Biochemist: The target is a hydrogenase maturation protease from an Acidobacteriota bacterium, or possibly one domain of it: MRGAALSDILRVRPLLLLGMGNPLRGDDAIGHALAEALEPESGDGFRARAVGVSIENALRWVREESGGTVLVADAVFDEALPEGEWALYPAERLDSVCHTAHSVPLSLLFSFWKNEVPGLGVHFLGIGIRSSEELAPLSPRLQKTLESLTALCRAALGPR

The binder is a nanobody, numbered sequentially along its chain, and starts as: QVQLVESGGGLVRPGGSLRLSCAASGSISSFNVMGWYRQAPGKQRELVARILRNGATAYADSVKGRFTISRDNAKNAVYLQMNSLKPEDTAVYYCNAQQYGAKVKNYWGQGTQVTVSS

Predicted structure:
């Protein structure tokens, strides 16, 4: 069910995938890491960009490369979402579940993007984490999530 | 298959410096994360320093201000400059690299011994 909905978003063209999260803080890096893994798949109306924590880079890429649809991948702390699982989140839930690494609430950020790019569709892929220790690498659990999400995304993007 | 080879270890007195090198058999620009770990006798292997593709770095608290990780993509090498060495830094130092994808690939060197002793 959730995989079919994610696959539908991944078939939208043009599509910009933004991977967010602090790449120096353990599992909080998961969105950033997913975008890095998908960078080689860029082309034919799809682009992956690893944003880290840079709001300035995110806005630049939304303006320049989105073409009207953005999928944001980021870590969430959500007791209802098991560690290493993922779900699509509606915009109204984001501020209650998002990791505190962001300097601006995501709801405000997305509103700003929609003002900058009228008609922009924004989708959010939340990836469940339980810790974000400084220095730590991705946990073994989240490395498996990265592998499965990368494979799912590649399958949905399809051959060209 | 990527191979990582460390060098630059040795015996040094407290307060001294060493520079470790990690040479890769392939392009290091393809790695998402590289870093140095160390393992002292009777202890678990611990992360010392990391460097990301974007150049960002992180360090264990015990080495902050004394150690600097860097990389040179043209030479396919990662370095660890170790200053103000202490006996507590005595360990085997291992280079590590990760590549993200449908499989997360994890590469280790064989290690180089650093001994800090009078």
């Amino acid at each position: 069910m959730r995989g079919a909905a994610l696959s539908d978003i991944l078939r939208v063209r043009p599509l910009l995938l933004l991977g967010m999260g602090n790449p120096l803080r353990g599992d909080d890096a998961i969105g950033h890491a997913l975008a890095e893994a998908l960078e080689p798949e860029s082309g034919d109306g799809f682009r992956a960009r690893a944003v880290g924590v840079s709001i300035e880079n995110a806005l630049r890429w939304v303006r320049e490369e989105s073409g009207g649809t953005v999928l944001v991948a980021d870590a969430v702390f959500d007791e209802a979402l098991p560690e290493g699982e993922w779900a699509l989140y509606p915009a109204e839930r984001l501020d209650s579940v998002c990791h505190t690494a962001h300097s601006v609430p995501l709801s405000l950020l997305f509103s700003f993007w929609k003002n900058e790019v009228p008609g922009l569709g924004v989708h959010f892929l939340g990836i469940g984490i339980r810790s974000s220790e400084e220095l730590a690498p991705l946990s073994p659990r989240l490395q498996k999530t990265l592998e499965s999400l990368t494979a799912l995304c590649r399958a949905a993007l399809g051959p060209r | 298959q990527v191979q990582l080879v460390e060098s630059g270890g040795g015996l040094v007195r407290p307060g001294g410096s060493l520079r470790l090198s990690c040479a890769a058999s392939g392009s290091i620009s393809s790695f998402n994360v590289m870093g140095w770990y160390r393992q002292a006798p009777g202890k678990q292997r611990e992360l010392v320093a990391r460097i990301l593709r974007n150049g960002a770095t992180a360090y264990a608290d015990s080495v902050k201000g004394r150690f600097t990780i860097s990389r040179d993509n043209a030479k396919n090498a990662v370095y660890l400059q170790m200053n103000s060495l202490k006996p507590e830094d005595t360990a085997v130092y291992y280079c590590n690299a990760q590549q993200y994808g449908a499989k997360v690939k994890n590469y280790w060197g064989q290690g180089t011994q650093v001994t800090v002793s009078s």

Where do they meet?

Structural biologist: On target helices bearing Ala33 to Glu39 and Gln143 to Arg154, and on loops bearing Pro23, Leu24 and Glu134 to Leu138. Every structure and outcome here is computed, with no measured affinities behind them.

Biochemist: How does the V104E mutant stack up against the starting design, our incumbent, on predicted binding?

Structural biologist: Behind it. Val104 in CDR3 rests against the target's Gln143 and Glu147, with a backbone hydrogen bond to the latter. The mutant has no reliable pose, perhaps because the two glutamates repel each other.

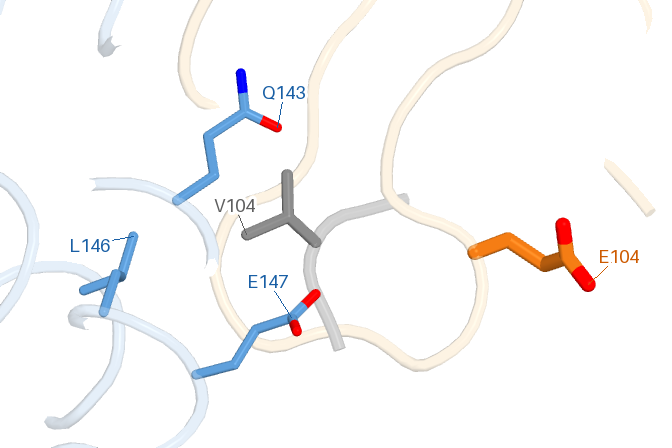
V104E overlaid on the earlier pose near target Gln143, Leu146 and Glu147, with the old side chain gray, the new orange and target residues blue. Here and below, any dashes link polar atoms that lie close in one sampled model; a bond that most other predictions lack is treated as absent in the text.

Biochemist: Where does L52Y stand in the predictions?

Structural biologist: Below the incumbent. Leu52 in CDR2 lies against the target's Pro23 and Leu24. With tyrosine, the binder cannot be placed confidently, so the ring may be too bulky there.

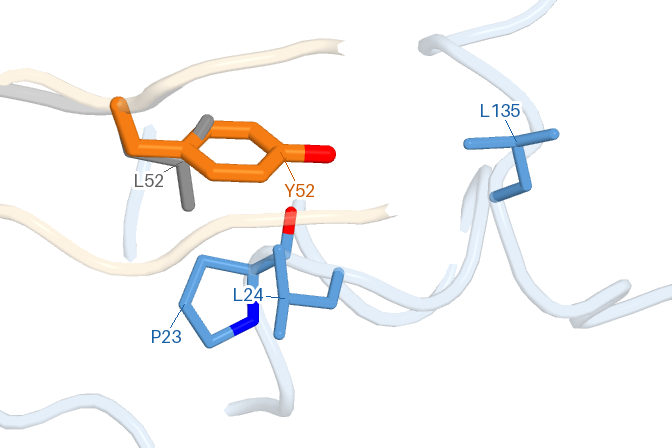
L52Y overlaid on the earlier pose near target Pro23, Leu24 and Leu135.

Biochemist: Does R53S improve predicted binding?

Structural biologist: No, it makes it worse. Arg53 in CDR2 forms a salt bridge with the target's Glu39. Serine has neither the charge nor the reach for that, which may explain why the pose becomes uncertain.

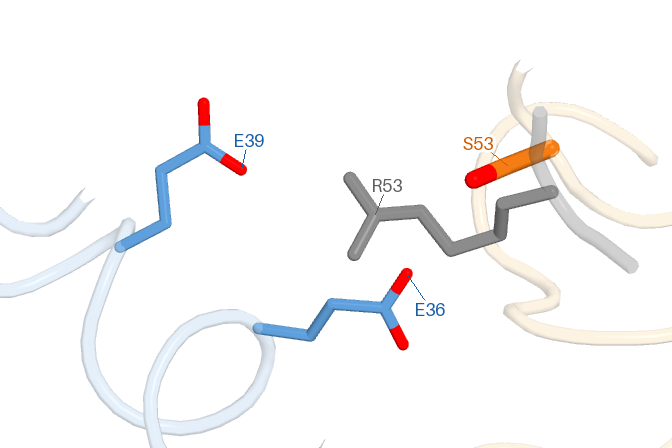
R53S beside target Glu36 and Glu39.

Biochemist: Tell me whether A102V affects modelled binding.

Structural biologist: It seems to: binding improves greatly, and this becomes the incumbent. Ala102 in CDR3 only grazes the target's Glu147, Thr150, Ala151 and Arg154, whereas valine nestles against the last three. That packing may help, though contacts alone don't establish the cause.

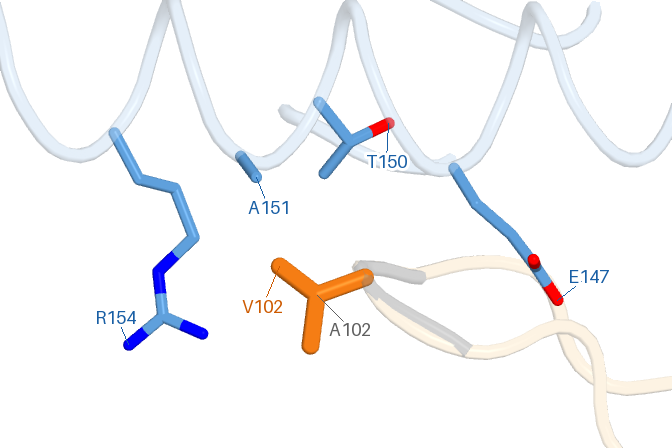
A102V beside target Glu147, Thr150, Ala151 and Arg154.

Biochemist: Is predicted binding preserved, improved or reduced following N32L?

Structural biologist: Sharply reduced. Asn32 in CDR1 hydrogen-bonds to the target's Glu36, and the mutant has no dependable pose. Leucine cannot donate that bond and would presumably leave a greasy group against the carboxylate.

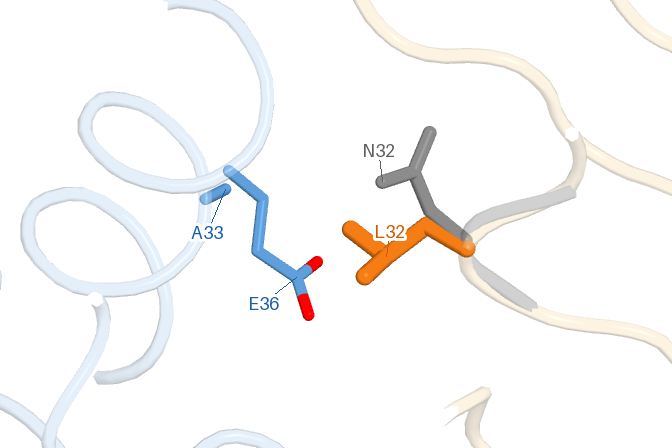
N32L overlaid on the earlier pose near target Ala33 and Glu36.

Biochemist: How does Q98V compare in the predictions?

Structural biologist: It comes out ahead and is carried forward. Gln98 in CDR3 just brushes the target's Gln143, and valine makes no consistent target contact. The contacts don't explain the gain; an effect on loop shape is one possibility.

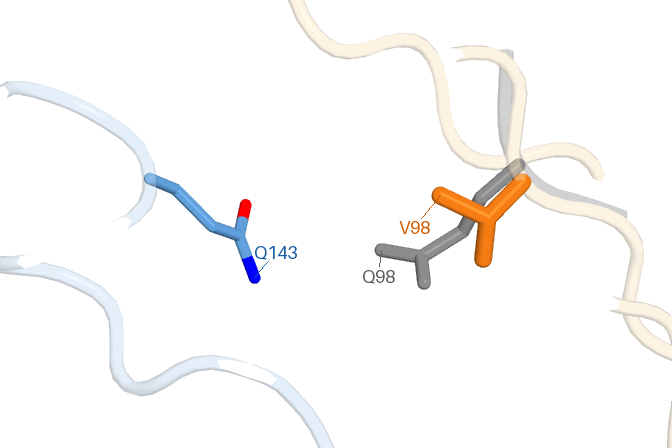
Q98V beside target Gln143.

Biochemist: Where does A58W stand on expected binding?

Structural biologist: Far behind the incumbent. Ala58 in CDR2 sits against the target's Leu24. Tryptophan leaves the binding pose unresolved, suggesting too little room for its large rings.

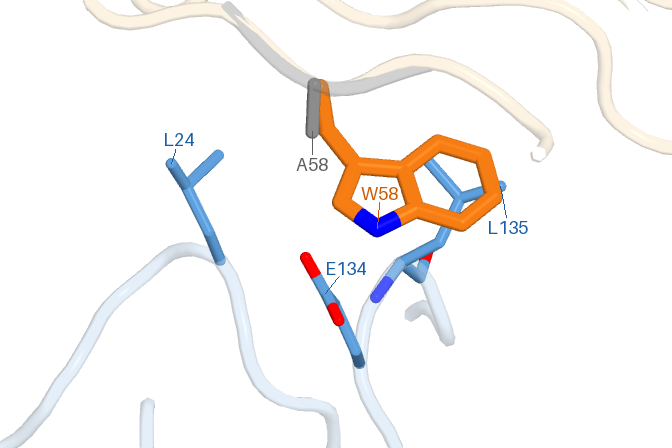
A58W overlaid on the earlier pose near target Leu24, Glu134 and Leu135.

Biochemist: Does A56L improve modelled binding?

Structural biologist: No, it's roughly neutral, so alanine stays. Ala56 in CDR2 now only skims the target's Leu24, and leucine only skims Pro23. The extra hydrophobic surface apparently finds little to cover.

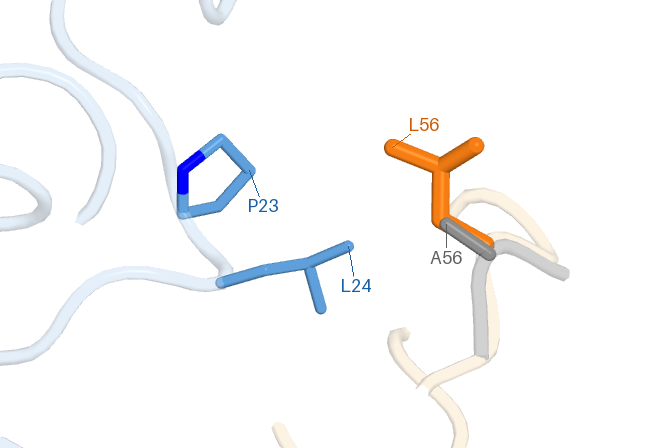
A56L beside target Pro23 and Leu24.

Biochemist: Tell me whether Y59W changes predicted binding.

Structural biologist: It seems to weaken it. Either ring at this CDR2 position makes only glancing contact with the target's Leu135, but in the mutant the binder's Arg50 stops packing against that leucine. The cost may therefore be indirect.

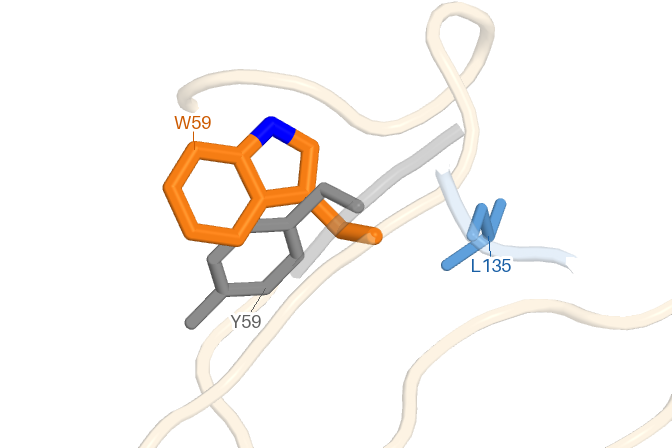
Y59W beside target Leu135.

Biochemist: Is expected binding preserved, improved or reduced with L52T?

Structural biologist: Much improved, giving a new incumbent. Threonine keeps leucine's contacts with the target's Pro23 and Leu24. Meanwhile the binder's Arg50 gains packing against target Pro137, and its Ala58 against target Leu135. A smaller side chain plausibly lets CDR2 settle closer, which also fits the tyrosine result.

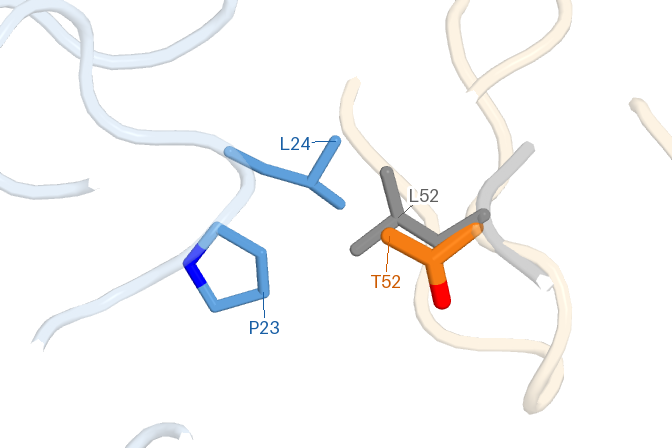
L52T beside target Pro23 and Leu24.

Biochemist: How does K103R stack up on computed binding?

Structural biologist: Roughly level, and lysine stays. Both side chains at this CDR3 position hardly reach the target's Glu147, so the swap keeps the positive charge without adding a firm contact.

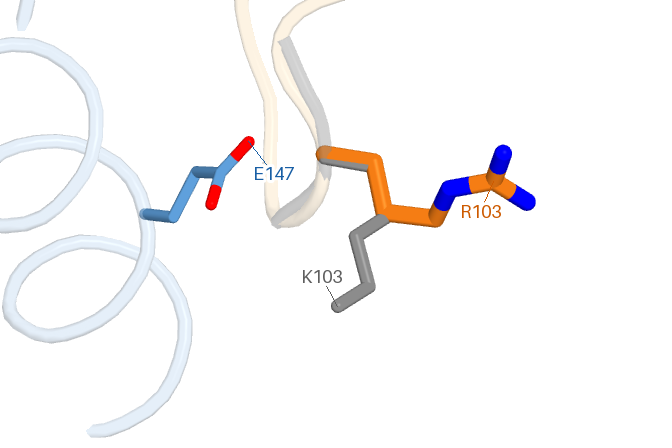
K103R beside target Glu147.

Biochemist: Where do the predictions put G101H?

Structural biologist: Behind the incumbent. Gly101 in CDR3 lightly touches the target's Ala37, Leu146, Glu147 and Thr150; histidine grazes just Ala37 and Thr150. The binder's Lys103 gains packing against Glu147, but its Val102 loses Thr150 and Ala151. Adding a side chain probably shifts the loop.

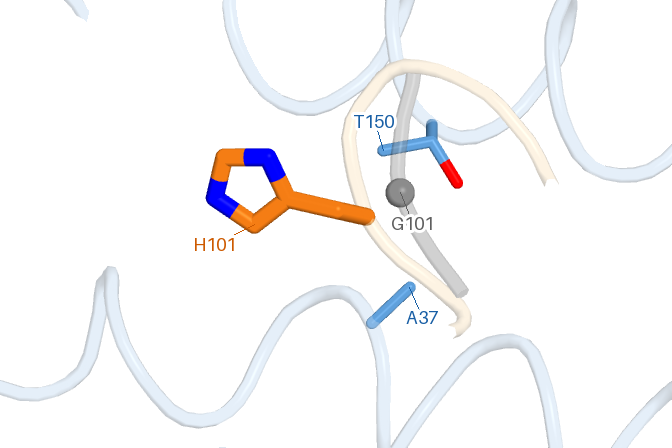
G101H beside target Ala37 and Thr150.

Biochemist: Does the reversion V102A improve predicted binding?

Structural biologist: No, it's about neutral, and valine is retained. Packing against the target's Thr150, Ala151 and Arg154 gives way to faint contact with Glu147 and Arg154, while the binder's Lys103 settles against Glu147. That may compensate, or Q98V and L52T may have made valine dispensable. Its earlier advantage seems to depend on the background.

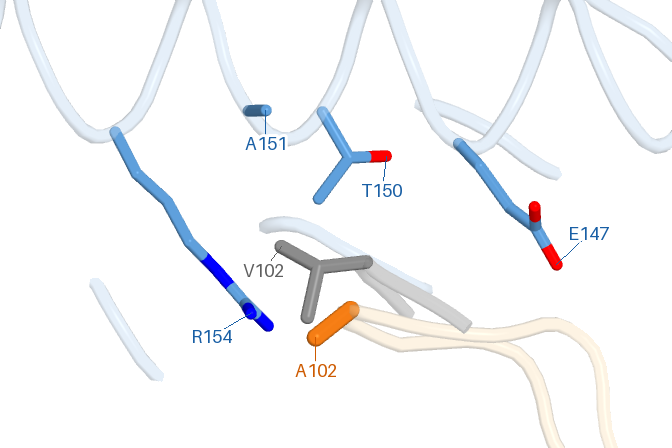
V102A beside target Glu147, Thr150, Ala151 and Arg154.

Biochemist: Tell me whether A58V affects expected binding.

Structural biologist: It seems to weaken it severely. Valine touches the target's Leu24 and Leu135 just as alanine does, but the binder's Arg50 loses its packing against Leu135. Together with tryptophan, this suggests that even modest extra bulk crowds the spot.

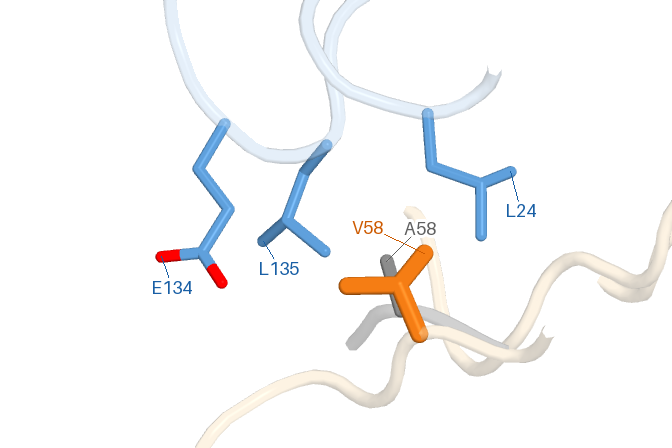
A58V beside target Leu24, Glu134 and Leu135.

Biochemist: Is modelled binding preserved, improved or reduced after R53F?

Structural biologist: Greatly reduced. Arg53 now lies against the target's Glu36 and forms salt bridges with both Glu36 and Glu39. Phenylalanine yields no trustworthy pose. Since small, polar serine also falls behind, the missing charge is the likely common cause.

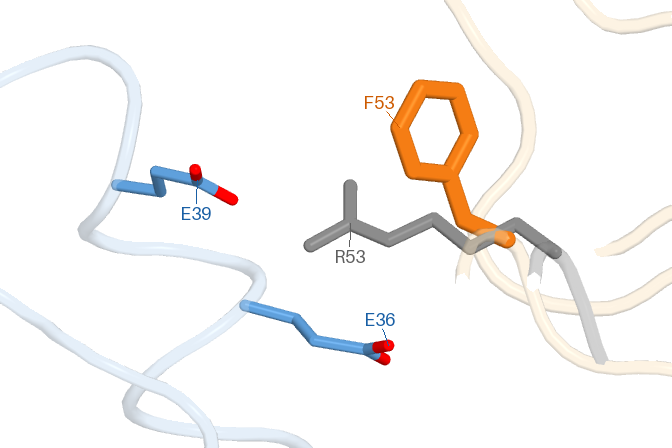
R53F beside target Glu36 and Glu39.

Biochemist: How does V102I compare on predicted binding?

Structural biologist: About level, so valine remains. Isoleucine covers the same target residues, Thr150, Ala151 and Arg154, and its extra carbon appears to add little.

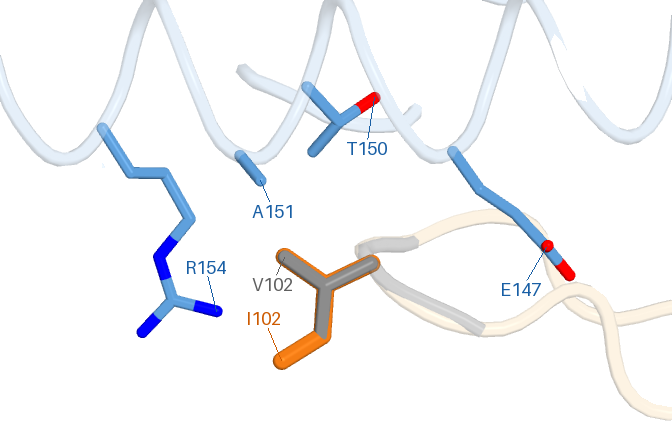
V102I beside target Glu147, Thr150, Ala151 and Arg154.

Biochemist: Which design is best overall?

Structural biologist: The one carrying L52T/Q98V/A102V, which has a confidently modelled interface and is predicted to bind far better than the start. Its sequence is: QVQLVESGGGLVRPGGSLRLSCAASGSISSFNVMGWYRQAPGKQRELVARITRNGATAYADSVKGRFTISRDNAKNAVYLQMNSLKPEDTAVYYCNAVQYGVKVKNYWGQGTQVTVSS

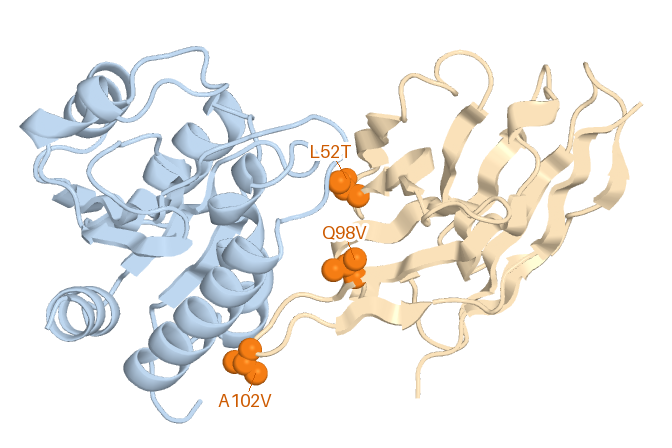
The final complex, with the target pale blue, the binder pale orange and side chains that differ from the start as orange spheres.

Biochemist: So what does this target want from a binder?

Structural biologist: Opposite the target's acidic Glu36 and Glu39, the predictions favor a hydrogen-bond donor, Asn32, and a long cation, Arg53. Against its hydrophobic loop residues Pro23, Leu24 and Leu135, they favor compact side chains, Thr52 and Ala58. These seem to leave room for the binder's Arg50 to pack against target Leu135 and Pro137 and hydrogen-bond to the backbone of Leu135 and Ala136.

In CDR3 they favor nonpolar Val104 against the target's Gln143 and Glu147, glycine at 101 and, for unclear reasons, valine at 98. Position 102 accepts alanine, valine or isoleucine in this background, and the replacements at 56 and 103 matter little.

Like Arg50, three other binder contacts are untested by replacement. Tyr100 lies against target Ala33, Ala37, Leu138 and Leu146, framework Leu47 covers target Leu135 and Pro137, and framework Lys64 forms a salt bridge with target Glu134.

The predictions argue against added bulk at binder positions 52, 58, 59 and 101, an acid at 104, and giving up the hydrogen bond at 32 or the positive charge at 53.